The starting design is a nanobody that sits against an acidic, loop-rich patch of an N-acetyltransferase from Phyllobacteriaceae. Every structure and binding effect here is a computed guess, and none has been measured.

Target sequence: MVGSVESAHWRAMTPEDVDEVDRIAQIVHPGLPEDRDVLAEKLKLHPEGCFILSNSADGTTLGYLFSHPWKAADAPDLDRLIGELPEPEVYYIHDIALLPAARGLRAGHTASRMIEAHARELGFERMALVSVNNSTGFWVQQGFRIFQVPELAAKLETYGCDAVYMTRILAENPA

Starting nanobody: QVQLQESGGGLVQAGGSLRLSCAASGNISDFYQMGWYRQAPGKEREFVAAIRKSGTALYADSVKGRFTISRDNAKNTVYLQMNSLKPEDTAVYYCASGGRAYWGQGTQVTVSS

Co-folded model of the target and the binder:
């Protein structure tokens, strides 16, 4: 019998969380996820954009997210170190990964709102992401739109056959 | 810039073994992971195995206990030892770098029943 999770909350990621993030990435991302050191670098480069979904009852980790500043009309190379963040143009959602036990908690919606608030606080006017694993419908509901970038086509193929670049303009008065 | 070339495929009877090699033109020690994928006719390409720079190996459930991935950084080569082969393992096998930025041309493995 698998117990259900009644509630969860997002909290700041710490270096001590990275091993568990790595294990969750291997479960959630079929095929070859990004390496542990590549994930750890994102925490080093922009810690305020990195979070853990924690089970409110016992503190177990149910998911994670990575977000950071990035260039417009571009996406990071997968499984490569960034080194130094580029001149910021958009706020980028790199990965949101949830274990199956977190389904039904609206954790993705909560993450989207939390990242939006963070991006506005930093002064960004636009967010971006690459939608994969048939997630385009979810992101449209979060206010994102498909944005065609022909120059990005080869890189999008490395993300997956259904990968699309999406953007969202942040309004002055959020909904 | 890296070029990858697979070799070692062929025809083998069920229960047999094959060893695939992936030779790289670039320095594979610069990649955090190297891996193998396969694609059977009419099916999507699927993950088989990967080996991290640390030496840790990752396997798809369908091959655990039968396949072993290894790397030899001095020879710039990744290996896939395939034992106890089944007809279901019939596919074109591809070597790939982490992030799927570089792919080989593929090598055919055919397992007869």
């Amino acid at each position: 019998m698998v117990g259900s999770v009644e509630s969860a909350h997002w909290r700041a990621m710490t270096p001590e969380d990275v091993d568990e993030v790595d294990r969750i990435a291997q479960i959630v991302h079929p095929g070859l996820p990004e390496d542990r050191d590549v994930l750890a670098e994102k925490l080093k480069l922009h810690p305020e954009g990195c979070f853990i979904l924690s089970n409110s009852a016992d503190g177990t980790t149910l998911g994670y997210l990575f977000s950071h500043p990035w260039k417009a009309a571009d996406a990071p190379d997968l499984d490569r170190l960034i080194g130094e963040l580029p001149e910021p143009e958009v706020y980028y959602i790199h990965d949101i990964a949830l274990l199956p036990a977190a389904r039904g908690l609206r954790a993705g919606h909560t993450a989207s709102r939390m990242i939006e608030a963070h991006a506005r606080e930093l002064g960004f006017e636009r967010m971006a992401l690459v939608s994969v694993n048939n997630s385009t419908g979810f992101w449209v509901q979060q206010g994102f739109r498909i944005f065609q970038v022909p120059e990005l086509a080869a890189k999008l193929e490395t993300y997956g056959c259904d990968a699309v670049y999406m953007t969202r303009i942040l309004a002055e008065n959020p909904a | 810039q890296v070029q990858l070339q697979e070799s070692g495929g062929g025809l083998v009877q069920a229960g047999g073994s094959l060893r695939l090699s992936c030779a790289a033109s670039g320095n594979i020690s610069d990649f955090y992971q190297m891996g193998w994928y396969r694609q059977a006719p009419g099916k999507e390409r699927e993950f088989v195995a990967a080996i991290r720079k640390s030496g840790t190996a990752l396997y798809a459930d369908s091959v655990k206990g039968r396949f072993t991935i290894s790397r030899d950084n001095a020879k710039n080569t990744v290996y896939l030892q395939m034992n106890s082969l089944k007809p279901e393992d019939t596919a074109v096998y591809y070597c790939a770098s982490g992030g799927r930025a570089y792919w080989g041309q593929g090598t055919q493995v055919t397992v007869s029943s």

Numbering is sequential along each chain, not an antibody scheme. In the binder's CDR1, Tyr32 lies against target Asp35, Asp37, Val38 and Leu81, while Gln33 touches Asp35 and hydrogen-bonds to Asp79 and the Pro33 backbone. Framework Phe47 covers target Gly31 and Leu32. In CDR2, Ala50 also meets Leu32, and Arg52 forms salt bridges with Asp22 and Asp35. CDR3 Arg100 hydrogen-bonds to the target's Thr158 backbone.

## Step 1: Y32F, Q33R, R52W

With Y32F, Q33R and R52W, computed binding goes down sharply. The variant has no reliable placement, so its contacts cannot be read. Tryptophan cannot replace binder Arg52's salt bridges, and arginine may be too long for Gln33's site, but the edits cannot be judged separately. The start remains the working design.

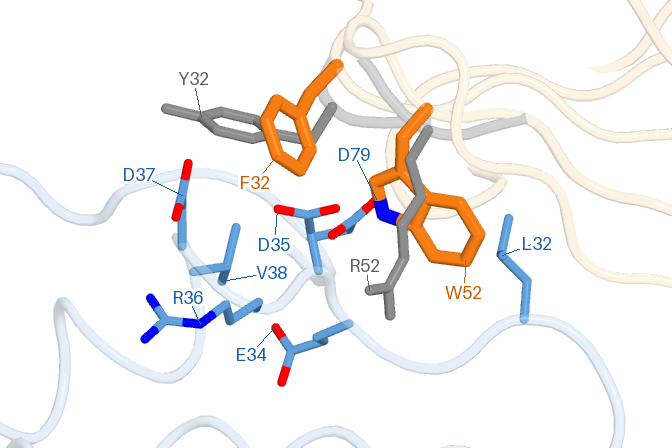
Y32F and R52W, laid onto the earlier pose near target Asp35, Asp37 and Val38, with old side chains gray, new ones orange and target residues blue. In every panel, a dashed line is a polar contact in that particular model; the text counts only contacts that most of the models share.

## Step 2: Q33V, K53R, A101R

The combination of Q33V, K53R and A101R is predicted to be advantageous. Binder Val33 nestles against target Pro33, Glu34, Asp35 and Asp79, hydrogen-bonding to Asp79 through its backbone. Arg53 pairs with Asp35 and Asp37, where lysine had no lasting contact. Ala101 only grazed target Thr158, whereas Arg101 lies along Asp77 and Arg80 and hydrogen-bonds to the Leu78 backbone, despite Arg80's like charge.

Elsewhere, binder Asp30 gains a salt bridge to Arg80, Arg52 trades its Asp35 bridge for a hydrogen bond to the Glu34 backbone, and Phe47 leaves Leu32. Extra positive charge plausibly suits this acidic surface, though no edit earns the credit alone. All three enter the working design.

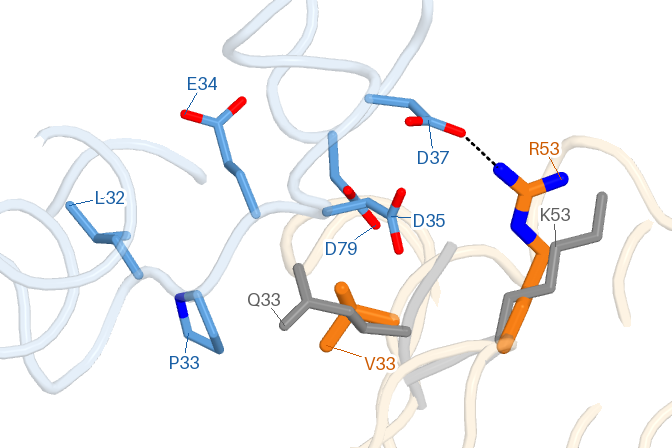
Q33V and K53R beside target Pro33, Glu34, Asp35, Asp37 and Asp79.

## Step 3: R101L

R101L is predicted to be severely damaging. Leucine merely brushes target Thr158, giving up the contacts with Asp77, Leu78 and Arg80. This lone edit suggests that arginine's reach and hydrogen bonding outweigh any repulsion from Arg80. Arg101 stays.

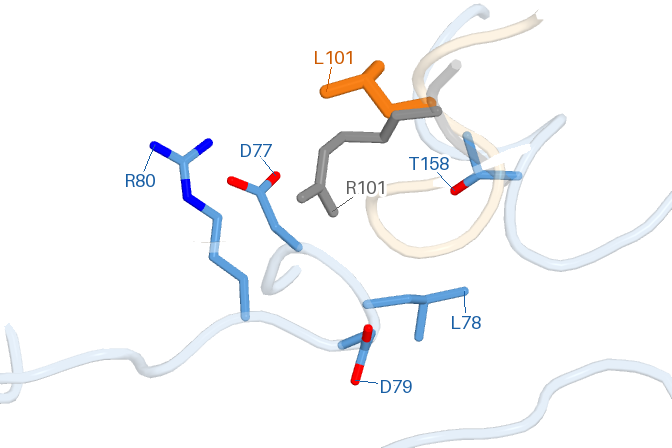
R101L near target Asp77, Leu78, Arg80 and Thr158.

## Step 4: L58M, R101L

Pairing L58M with R101L is computed to be strongly unfavorable. In CDR2, Met58 keeps leucine's contact with target Gln26 and adds Pro33. Leu101 rests on Thr158, again away from the loop that arginine held. R101L suffices for a large loss, so methionine's own effect is unclear. Neither edit is kept.

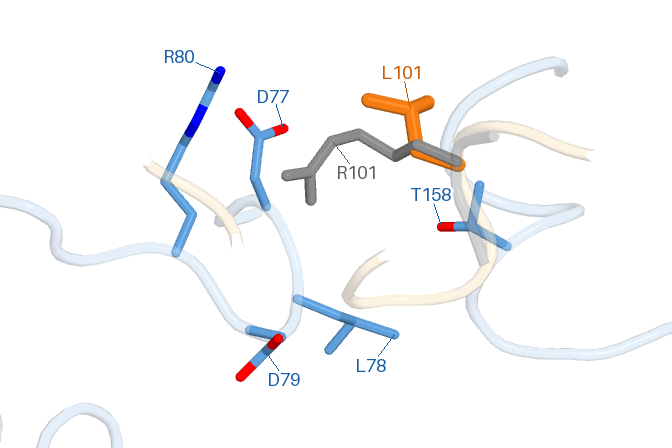
R101L with target Asp77, Leu78, Arg80 and Thr158.

## Step 5: T56S

T56S is predicted to be neutral. Neither threonine nor serine at this CDR2 position holds a contact with the target, so the lost methyl group presumably matters little. The working design keeps Thr56.

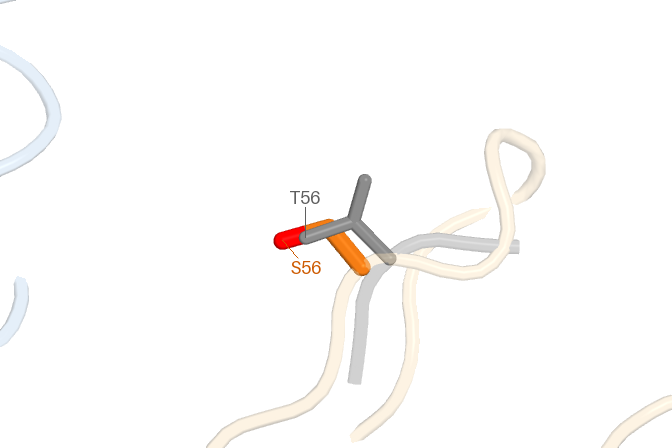
T56S, with no target residue close enough to draw.

## Step 6: Y32K, L58H

Computed binding goes up with Y32K and L58H. Binder Lys32 preserves tyrosine's packing against target Asp35, Val38, Asp79 and Leu81 and adds a salt bridge to Asp37. Lysine seems well matched here, offering a hydrocarbon stem for the nonpolar residues and a charged tip for the aspartate. His58 touches Gln26 as leucine did. The bridge is the likelier explanation, but is not tested alone. Both edits are carried forward.

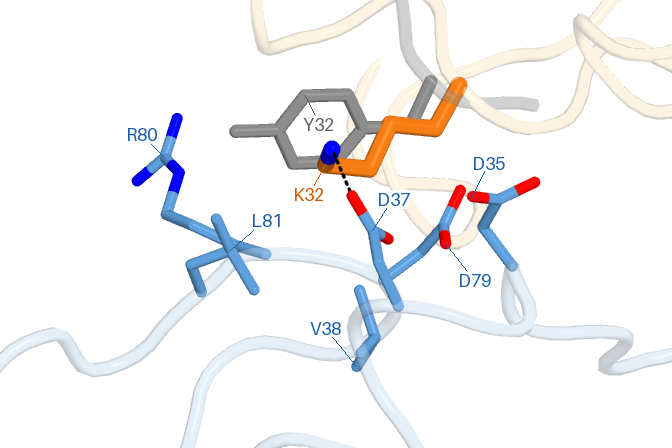
Y32K among target Asp35, Asp37, Val38, Asp79 and Leu81.

## Step 7: R100M, R101K

Together, R100M and R101K are predicted to be highly deleterious, and the binder's position becomes uncertain. Arg100 had rested on target Leu32 and donated a hydrogen bond to the Thr158 backbone, which a methionine side chain cannot do. Lys101 retains the charge but lacks arginine's broad hydrogen-bonding group. Either loss could be responsible, and both arginines stay.

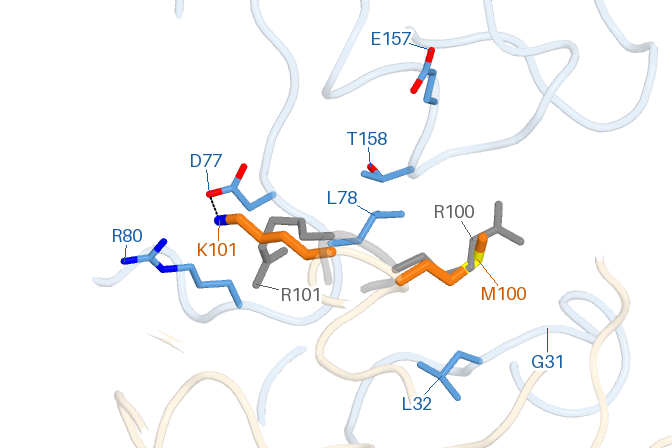
R100M and R101K near target Leu32, Asp77, Leu78, Arg80 and Thr158.

## Step 8: H58D, G99V, R101F

H58D, G99V and R101F are computed to be very unfavorable as a set. No dependable complex emerges. Phenylalanine cannot make Arg101's hydrogen bond, valine may crowd the spot where binder Gly99 skims target Leu78, Asp79 and Thr158, and Asp58 brings negative charge toward an acidic surface. These possibilities remain unseparated, and the set is dropped.

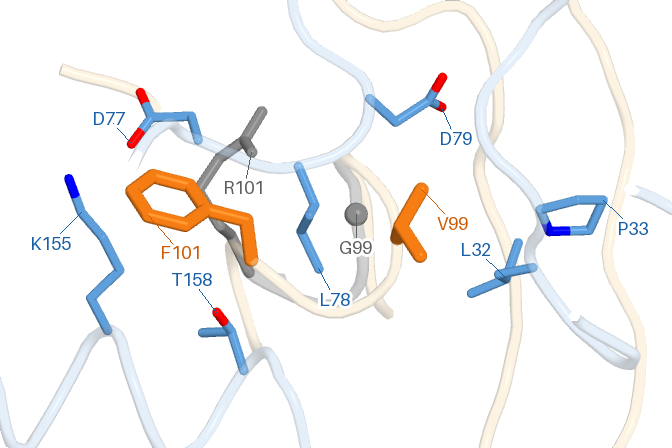
G99V and R101F near target Asp77, Leu78, Asp79 and Thr158.

## Step 9: R53H, T56N, G99L

Under R53H, T56N and G99L, computed binding goes down steeply. Again the binder cannot be placed with confidence. By now its Arg53 only grazes target Asp35, and Thr56 has no lasting contact. Crowding by leucine at position 99 is a reasonable suspect, as is losing Arg53's charge. The working design is unchanged.

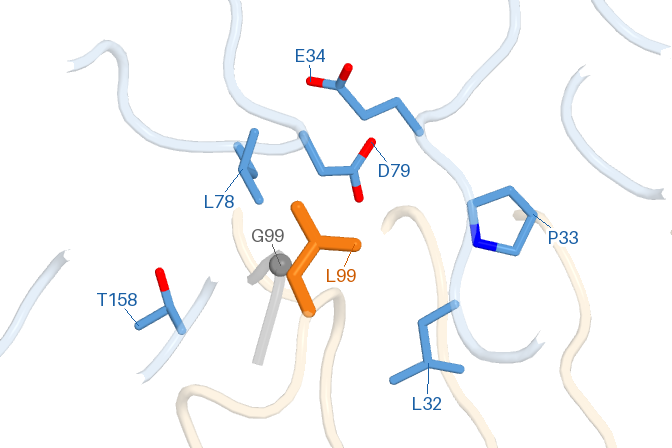
G99L near target Leu78, Asp79 and Thr158.

## Step 10: D30A, K32Y, R52N

The edits D30A, K32Y and R52N are predicted to be heavily damaging. Binder Ala30 loses the salt bridge to target Arg80. Tyr32 still packs but cannot form the bridge to Asp37. Asn52 gives up the Asp22 bridge and the Glu34 backbone bond, only brushing Asp35. Arg101 also slips off Asp77 and Arg80. Arg53 picks up Asp37, apparently too little compensation, and the edits are discarded.

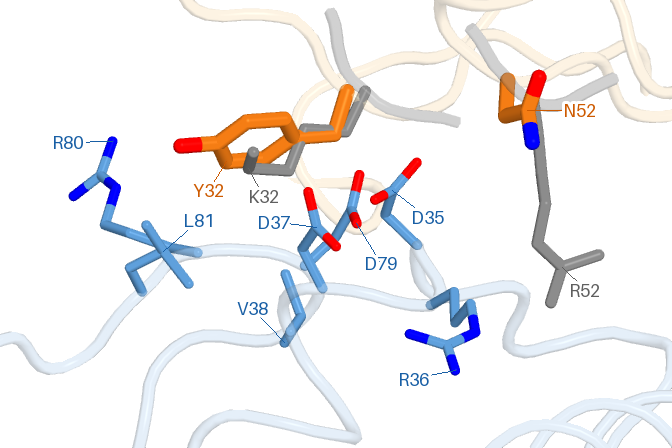
K32Y and R52N near target Asp35, Asp37, Val38 and Leu81.

## Step 11: Y102L

Y102L is computed to be strongly unfavorable. In CDR3, Tyr102 only skims target Arg80; leucine loses that touch, and binder Lys32 comes off Val38. Such small contact changes do not explain the size of the drop, though the ring may support the binding loops. Tyr102 is retained.

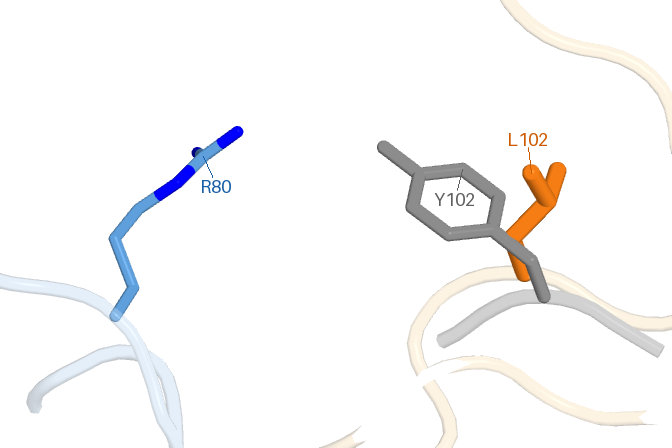
Y102L beside target Arg80.

## Step 12: H58T

H58T is predicted to be beneficial. Histidine lay against target Gln26, whereas the smaller threonine scarcely reaches it. The contacts do not account for the gain; threonine's preference for β-strands might help the binder's own structure. Thr58 joins the working design.

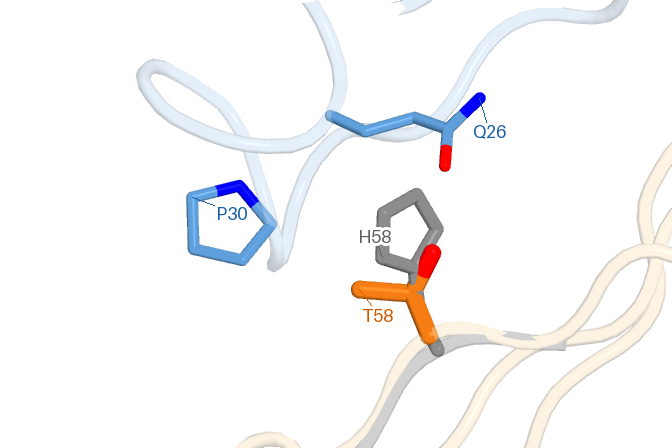
H58T near target Gln26 and Pro30.

## Step 13: K32F, G99S, R101I

Computed binding goes down a long way with K32F, G99S and R101I. Binder Phe32 keeps the packing but loses the bridge to target Asp37. Ser99 meets Arg80, while Ile101 forfeits the Leu78 hydrogen bond and only grazes Asp77, Arg80 and Thr158. Binder Asp30 also loses its bridge to Arg80. The loss of polar contacts probably contributes, and none of the edits is kept.

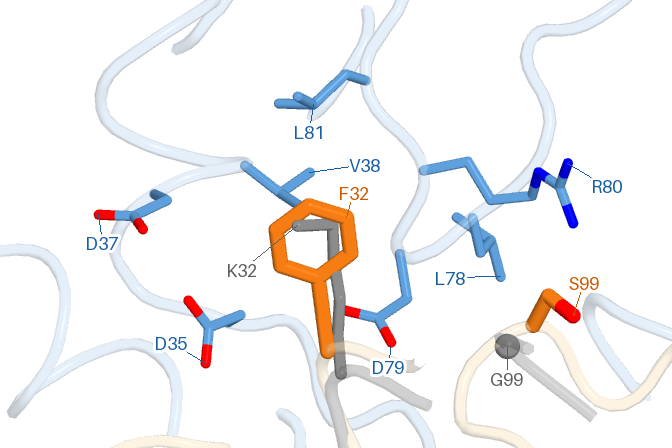
K32F and G99S near target Asp37, Val38, Asp79 and Arg80.

## Step 14: S29D

S29D is predicted to be tolerated, with essentially no change. In CDR1, serine has no persistent target contact and aspartate only brushes target Asp79, so the position appears peripheral. Ser29 stays.

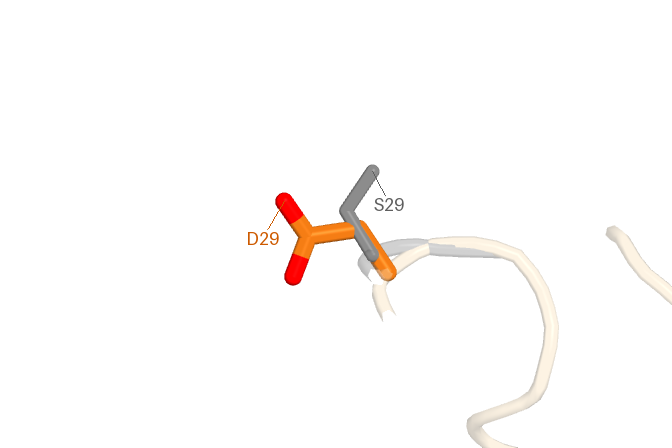
S29D, with no target residue within drawing range.

## Step 15: R101D

R101D is predicted to be deleterious, though less so than R101L. Aspartate forms a salt bridge with target Arg80 but loses the Asp77 contact and the Leu78 hydrogen bond. Binder Phe31 gains contact with Arg80, while Asp30 loses its bridge there, so one ion pair effectively replaces another. Arg101 is retained.

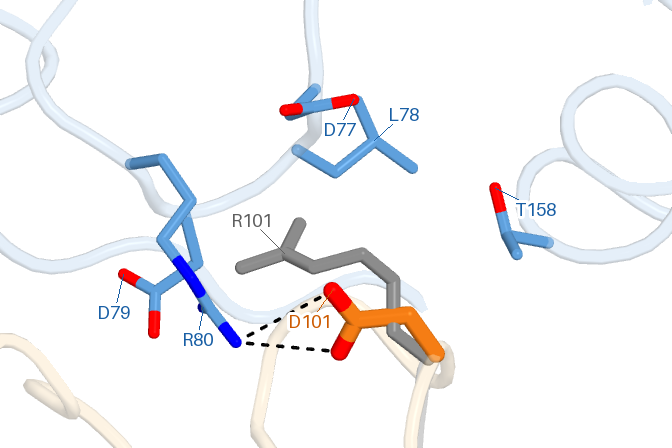
R101D near target Asp77, Leu78, Asp79 and Arg80.

## What the target wants

The best design overall comes from step 12 and carries Y32K, Q33V, K53R, L58T and A101R. Its computed binding is far better than the start's, and its interface is predicted with confidence.

Final nanobody: QVQLQESGGGLVQAGGSLRLSCAASGNISDFKVMGWYRQAPGKEREFVAAIRRSGTATYADSVKGRFTISRDNAKNTVYLQMNSLKPEDTAVYYCASGGRRYWGQGTQVTVSS

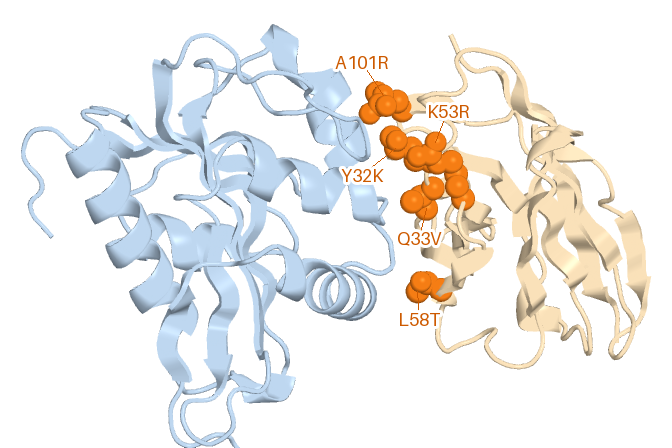
The final complex, with the target pale blue, the binder pale orange and side chains that differ from the start as orange spheres.

The predictions favor a binder that grips the target's loops with long, basic side chains. The clearest case is binder Arg101, lying along Asp77 and Arg80 and bonding to the Leu78 backbone. Arg100 bonds to the target's Gly31 and Thr158 backbones. In CDR1, the favored arrangement, never tested one residue at a time, is an acidic Asp30 for target Arg80, Lys32 for packing and for target Asp37, and a compact Val33 against target Pro33 through Asp35.

Binder Tyr37, Phe47 and Ala50 meet the target's Pro30 to Pro33 stretch. Arg52 ends up against Gln26, so its earlier salt bridges may not be essential. Threonine is preferred to histidine at binder position 58, while positions 29 and 56 accept the small polar swaps tried.

The predictions argue against hydrophobic or acidic replacements for Arg101, and against leucine in place of Tyr102. Replacing Gly99, Arg52 or Arg100 also looks risky, although those edits appear only in combinations.